User: The target is RNA 2',3'-cyclic phosphodiesterase from Oceanisphaera avium: MGLSCDYSRLFLAFPATELSESLSLLQDQLALPGRRVPVHQFHLTLRFLGALTPTQFDSLHRQLSGVRLAKFHLRLDNLGYFPKAQVAWLGPTRVPTALSTLYQELLLRCASLRLAKPHKAYRPHVSVYRNTPAPPRITISPLAFSPPYLALYNSTASEQGVHYEELARWPLVKS

The starting nanobody, numbered sequentially rather than by an antibody scheme, is: QVQLQESGGGLVQPGGSLRLSCAASGTNVNSDDMGWYRQAPGKERELVASINAEDYPDYAESVEGRFTISRDNVKNTLYLQMNSLKPEDTAMYYCRDFEYGSWGQGTQVTVSS

The two are predicted to dock like this:
């Protein structure tokens, strides 16, 4: 039995809960106006999926469950900013090959399921502030990020803001 | 404090086009995940298009290839371009800001011959 079609804002991401203290300290140091990302929402997105039909969901779930997902280590050493979106983030200067390979593999699988293509090159990052002006240039102590699993989330909205419900997870394993 | 106001609805013949606008205040439309819903009489609201802060659009299967969601940072406005309209697209269309849970008041689209 497949999932209900009520799941309309799906995305694949690596939860960044291991970094919550360090990211909160960075948020304190920056003290930017706008919205601080809540500590329970820190994550590094692999791919936004949107709405999936039950067939698309089941096929993607089976495919991810049937492959080994390689562990990677990420060095978050760049405080960046998307000026159009007004989002401040922390990300790597260099993307590990395992992560870029996983992303490219996922692009092919999503294309075979007729999912819309992303319009931009993949830039992995962890958002720390939204609706904010550009942060000042500061020296960042690099953060090591070695997520233990990939998760599938559904994003739901309420009067209290956005909530991420985890629907599935897949461990990342040594190669 | 976030306010959304839709416009651009109207009466149109099958096969026609409309562009809906959603003017926002109290937030930057490019910072937030945003969406368009519709509600036909006697039915529940359904999400027809969304766009996340990374400009990734997504569409309900019933409108894929016909509708395009976009936004303009300068005007702080979300758009829904609706082409090849069908009678089943007749509904009240609502803009939503997912980060605040805010809704607009709606704009009526009626597709009939």

Where does it sit?

Advisor: CDR1 meets target K84–Q86, R130 and N131, while CDR2 lies along target R47–A51. CDR1 and CDR3 also reach target R9 and R35. All structures and effects on binding here are computed, not measured.

User: What does Y56→F/F98→V do? Binder Y56 hydrogen-bonds to target R47 and A116's backbone, and F98 rests against target R9 and A157.

Advisor: It is predicted to be strongly deleterious, with no reliable pose. Losing either the hydroxyl or the ring at 98 could be responsible.

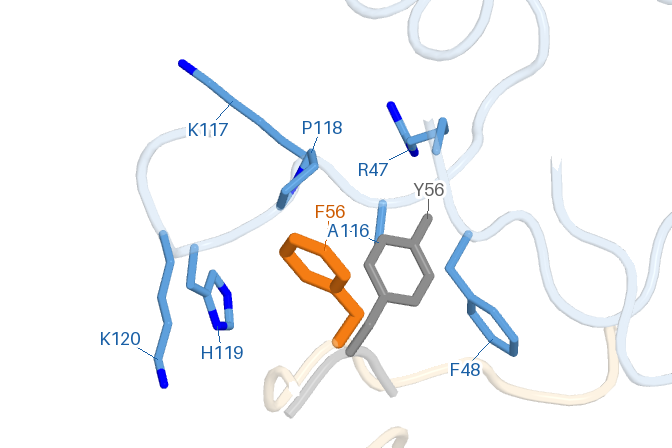
Y56→F near target R47, F48 and A116, with the old side chain gray, the new orange and target residues blue. These views use one predicted model apiece and draw its polar contacts as dashes; only those that persist from model to model count as bonds in the text.

User: And T27→V/N30→K/N52→F? Binder N30 leans on target K84, while T27 and N52 graze target N131 and F48.

Advisor: The calculation strongly disfavors it. No convincing complex forms, so contacts cannot explain why.

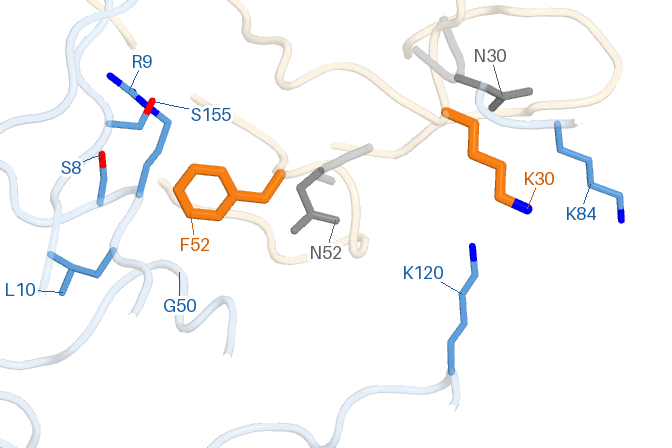
N30→K/N52→F near target R9, K84 and K120.

User: What about T27→V/N30→K with D58→S? Binder D58 touches target G50 and hydrogen-bonds to A51's backbone.

Advisor: This variant is predicted to be beneficial and becomes the best design so far. S58 bonds to the backbones of target S8 and A51, which may suit a small neutral hydroxyl. K30 meets target A85 but sits near the like-charged K120. No swap earns the credit alone.

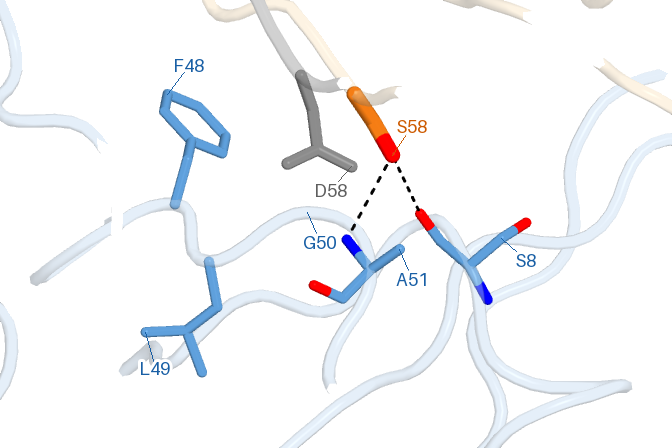
D58→S near target S8, G50 and A51.

User: From there, K30→E/S50→D? Binder K30 lies on target A85, and S50 brushes target R9.

Advisor: It is disfavored by the calculation. E30 contacts target K84 and D50 forms a salt bridge with target R9, so the contacts don't explain the loss. Burying extra charge may cost more than it returns.

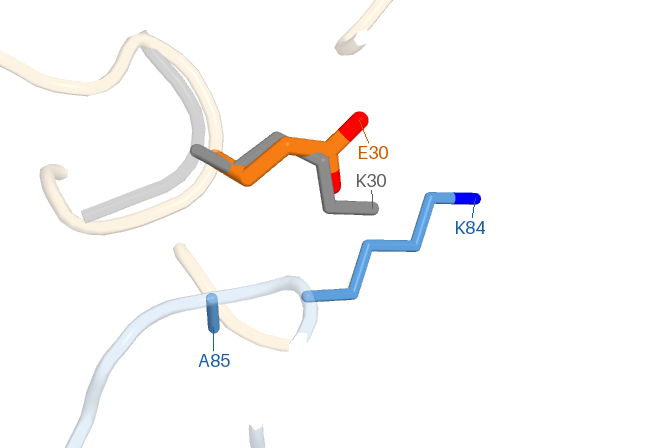
K30→E near target K84 and A85.

User: S31→D/G101→P? Binder S31 hydrogen-bonds to target A85, R130 and N131, while G101 skims target S158.

Advisor: The prediction is strongly deleterious, without a dependable pose. Aspartate may fit poorly against backbone carbonyls, or proline may distort CDR3.

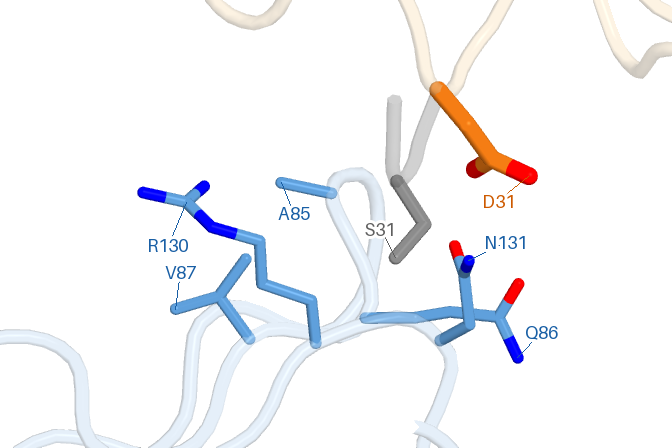
S31→D near target A85, R130 and N131.

User: How about D55→E/Y56→I/S58→N in CDR2? D55 lightly touches target H119 and K120, Y56 lies on target F48 and L49, and S58 bonds to target S8 and A51.

Advisor: The calculation heavily disfavors it and cannot place the binder confidently. Isoleucine lacks tyrosine's ring and hydroxyl, one plausible cause among three swaps.

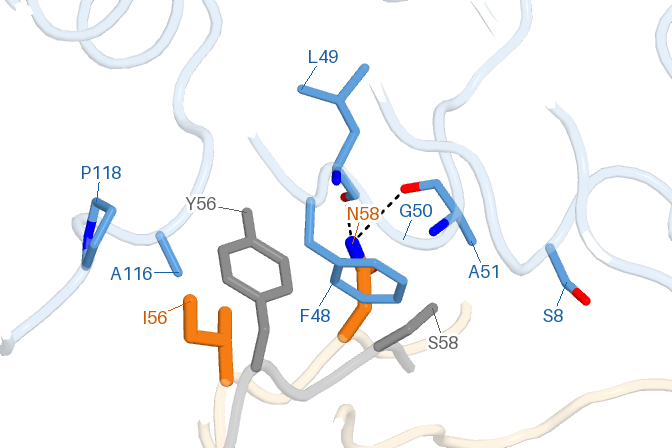
Y56→I/S58→N near target S8, F48 and A51.

User: E54→G/Y56→K/F98→S? Binder E54 and Y56 both contact target F48, and F98 covers target R9 and A157.

Advisor: This is predicted to be strongly deleterious, with the pose uncertain. Two aromatic contacts go at once, and lysine might be repelled by target R47.

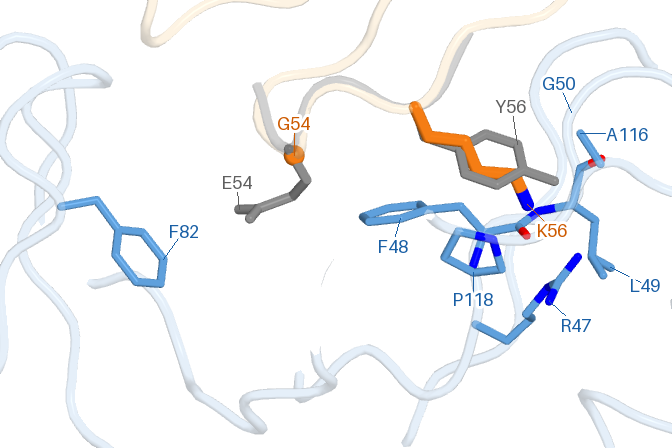
Y56→K/E54→G laid onto the earlier design's pose, near target R47 and F48.

User: N28→F/D33→Y/Y56→R? Binder N28 bonds to target K84 and Q86, D33 pairs with target R9, and Y56 bonds to target R47.

Advisor: It is sharply disfavored by the calculation, which finds no trustworthy complex. The swaps probably sacrifice hydrogen bonds and a salt bridge while adding positive charge to a basic site.

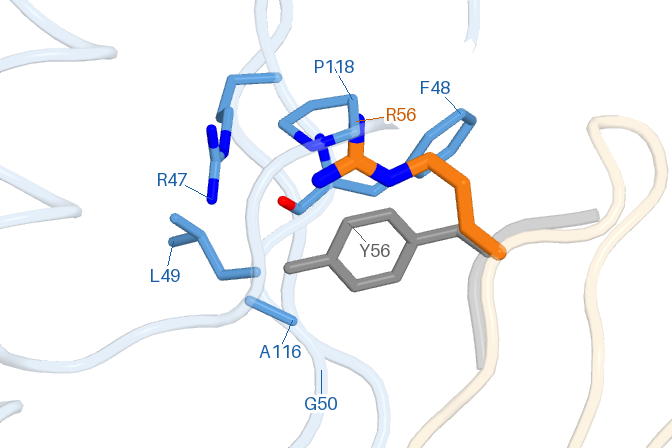
Y56→R laid onto the earlier design's pose, near target R47, F48 and L49.

User: In CDR3, F98→V/G101→D? F98 sits against target R9 and A157, and G101 just reaches target S158.

Advisor: A strongly deleterious effect is predicted, with no settled pose. Every variant replacing F98 fares badly, suggesting the ring matters, though it never changes alone.

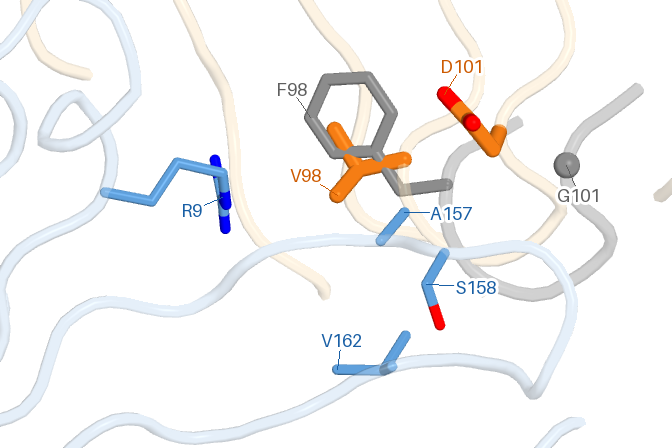
F98→V/G101→D near target R9, A157 and S158.

User: K30→S/S31→G? Binder K30 touches target A85 near K120, and S31 bonds to target A85, R130 and N131.

Advisor: The calculation favors this pair, making it the best design so far. G31 uses its backbone to bond to target A85 and R130, and binder D32 gains a hydrogen bond to target N131. S30 makes little contact but removes the like charge near target K120, which may contribute.

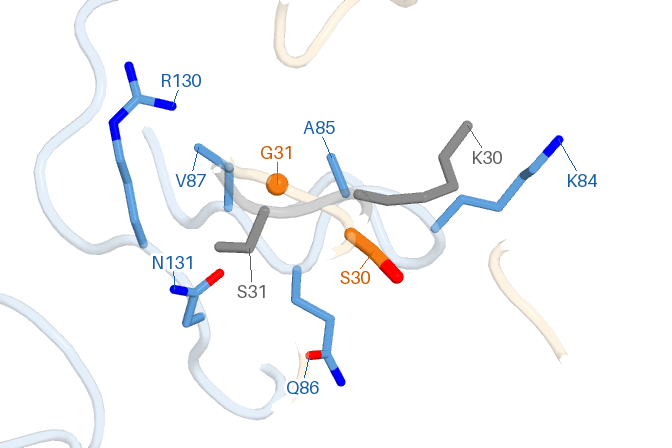
K30→S/S31→G near target K84, A85 and R130.

User: Then G31→S/N52→F? Binder G31 holds those backbone bonds, and N52 rests on target F48.

Advisor: It is predicted to be beneficial and takes over as the best design so far. S31 regains its bond to target N131's backbone. F52 contacts both target R9 and F48, plausibly because a ring suits arginine and aromatic neighbors. Binder S50 also bonds to target R9, and D55 pairs with target K120. N52→F appeared in a disfavored variant earlier, so its context seems to matter.

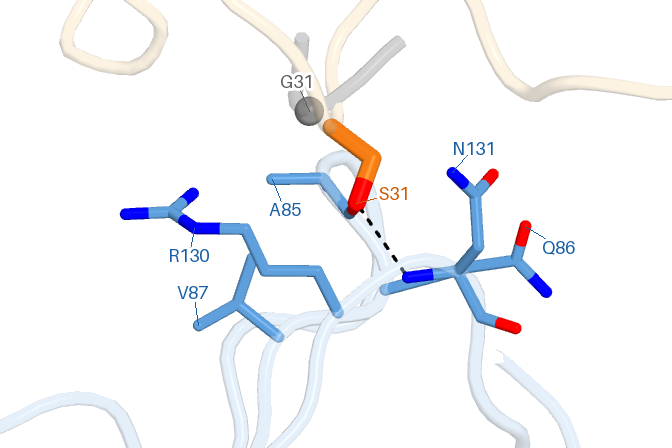
G31→S near target A85, R130 and N131.

User: S31→Y/F52→L/G101→N? Binder S31 nestles against target N131, F52 spans target R9 and F48, and G101 grazes target E159.

Advisor: The calculation strongly disfavors it, leaving the pose unresolved. Tyrosine may be too large at 31, and leucine lacks the flat ring at 52.

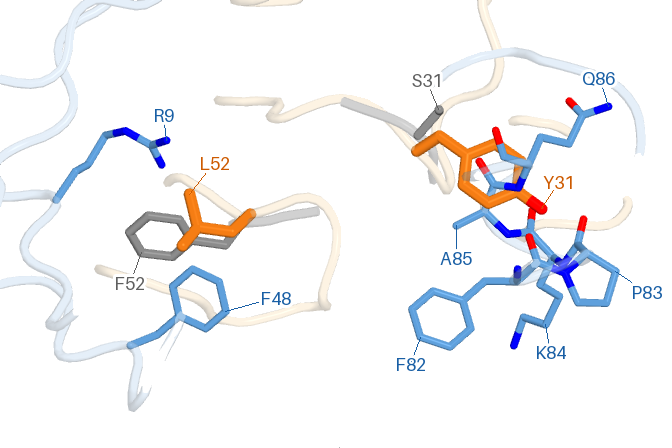
S31→Y/F52→L laid onto the earlier design's pose, near target R9, F48 and A85.

User: And S31→W/F52→H, starting from those same contacts?

Advisor: That too is predicted to be strongly deleterious, with no credible pose. Crowding at 31 would fit both variants, but 52 changes in each as well.

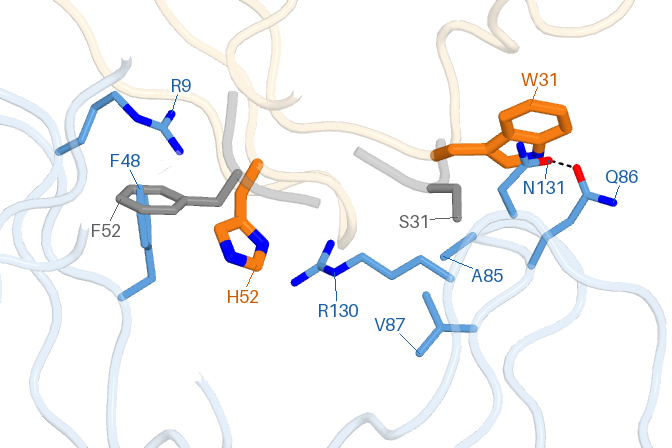
S31→W/F52→H near target R9, F48 and N131.

User: D32→R/D55→S/Y100→L? Binder D32 and D55 form salt bridges with target R35 and K120, while Y100 brushes target R35 and N131.

Advisor: It is heavily disfavored by the calculation, and no reliable complex emerges. Both bridging acids disappear, and R32 would probably repel target R35.

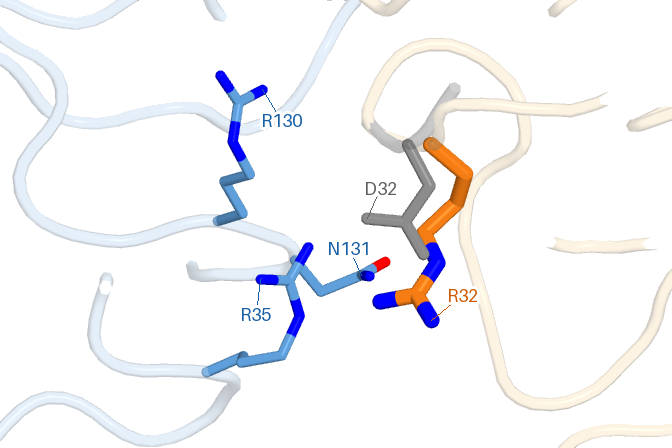
D32→R laid onto the earlier design's pose, near target R35, R130 and N131.

User: S58→D/E99→D? Binder S58 bonds to target S8 and A51, and E99 pairs with target R35 and touches V162.

Advisor: The predicted effect is strongly deleterious, without a firm pose. The shorter acid may miss target R35. Alternatively, D58 may be at fault, since the other variant combining it with F52 is also strongly disfavored.

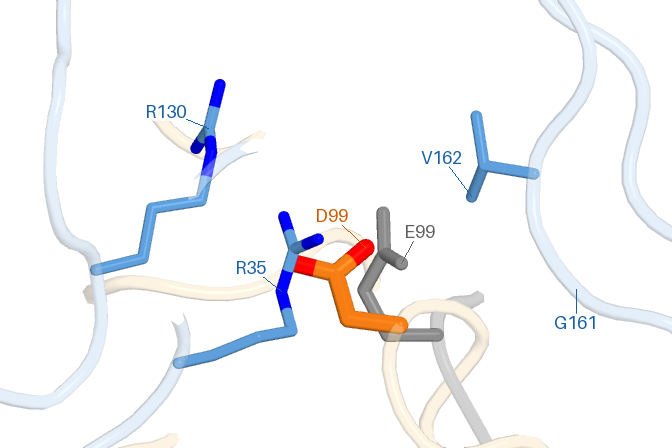
E99→D near target R35 and V162.

User: N28→D/S30→V? Binder N28 hydrogen-bonds to target K84, Q86 and N131, and S30 rests on target A85.

Advisor: The calculation strongly disfavors it. D28 only skims target Q86, and V30 hardly reaches K84 and A85. Binder S31 gains a bond to target Q86 but loses those to R130 and N131, and D55 loses target K120. Aspartate lacks asparagine's side-chain donor, which may unsettle the loop, though valine could contribute.

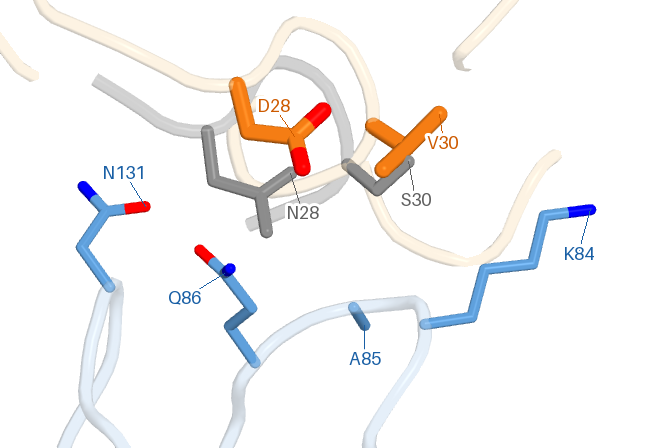
N28→D/S30→V near target K84, A85 and Q86.

User: Which design comes out best overall?

Advisor: The one carrying T27→V/N30→S/N52→F/D58→S, strongly favored over the start and with a confidently predicted interface: QVQLQESGGGLVQPGGSLRLSCAASGVNVSSDDMGWYRQAPGKERELVASIFAEDYPSYAESVEGRFTISRDNVKNTLYLQMNSLKPEDTAMYYCRDFEYGSWGQGTQVTVSS

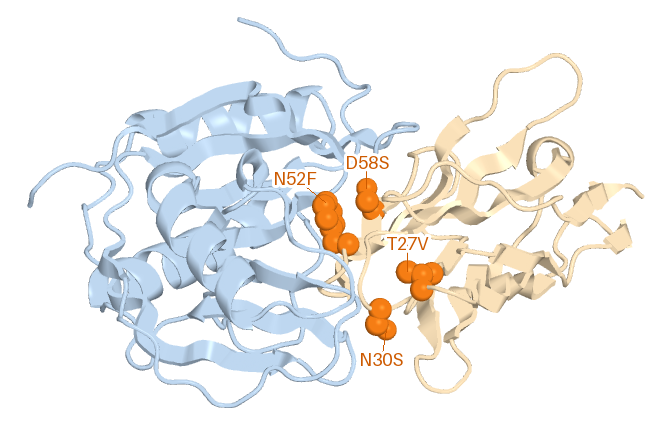
The whole final complex, target pale blue and binder pale orange, with side chains that differ from the start as orange spheres.

User: What does this target want from a binder?

Advisor: The predictions favor acids facing its basic residues: binder D32 and E99 at target R35, D33 at R9, and D55 at K120. They favor aromatic rings, with binder F52 and F98 against target R9 and Y56 across target R47–L49 and A116. They also favor small neutral polar residues where the target offers backbone: binder N28, S30 and S31 around target K84–Q86 and N131, and S58 at target S8 and A51.

Variants that put bulk at 31, replace Y56 or F98, or reverse the charge at 32 are disfavored, as are those adding acids at 28, 30, 31, 50 or 58, despite the basic site. Every variant combines swaps, so these single-position preferences remain inferences.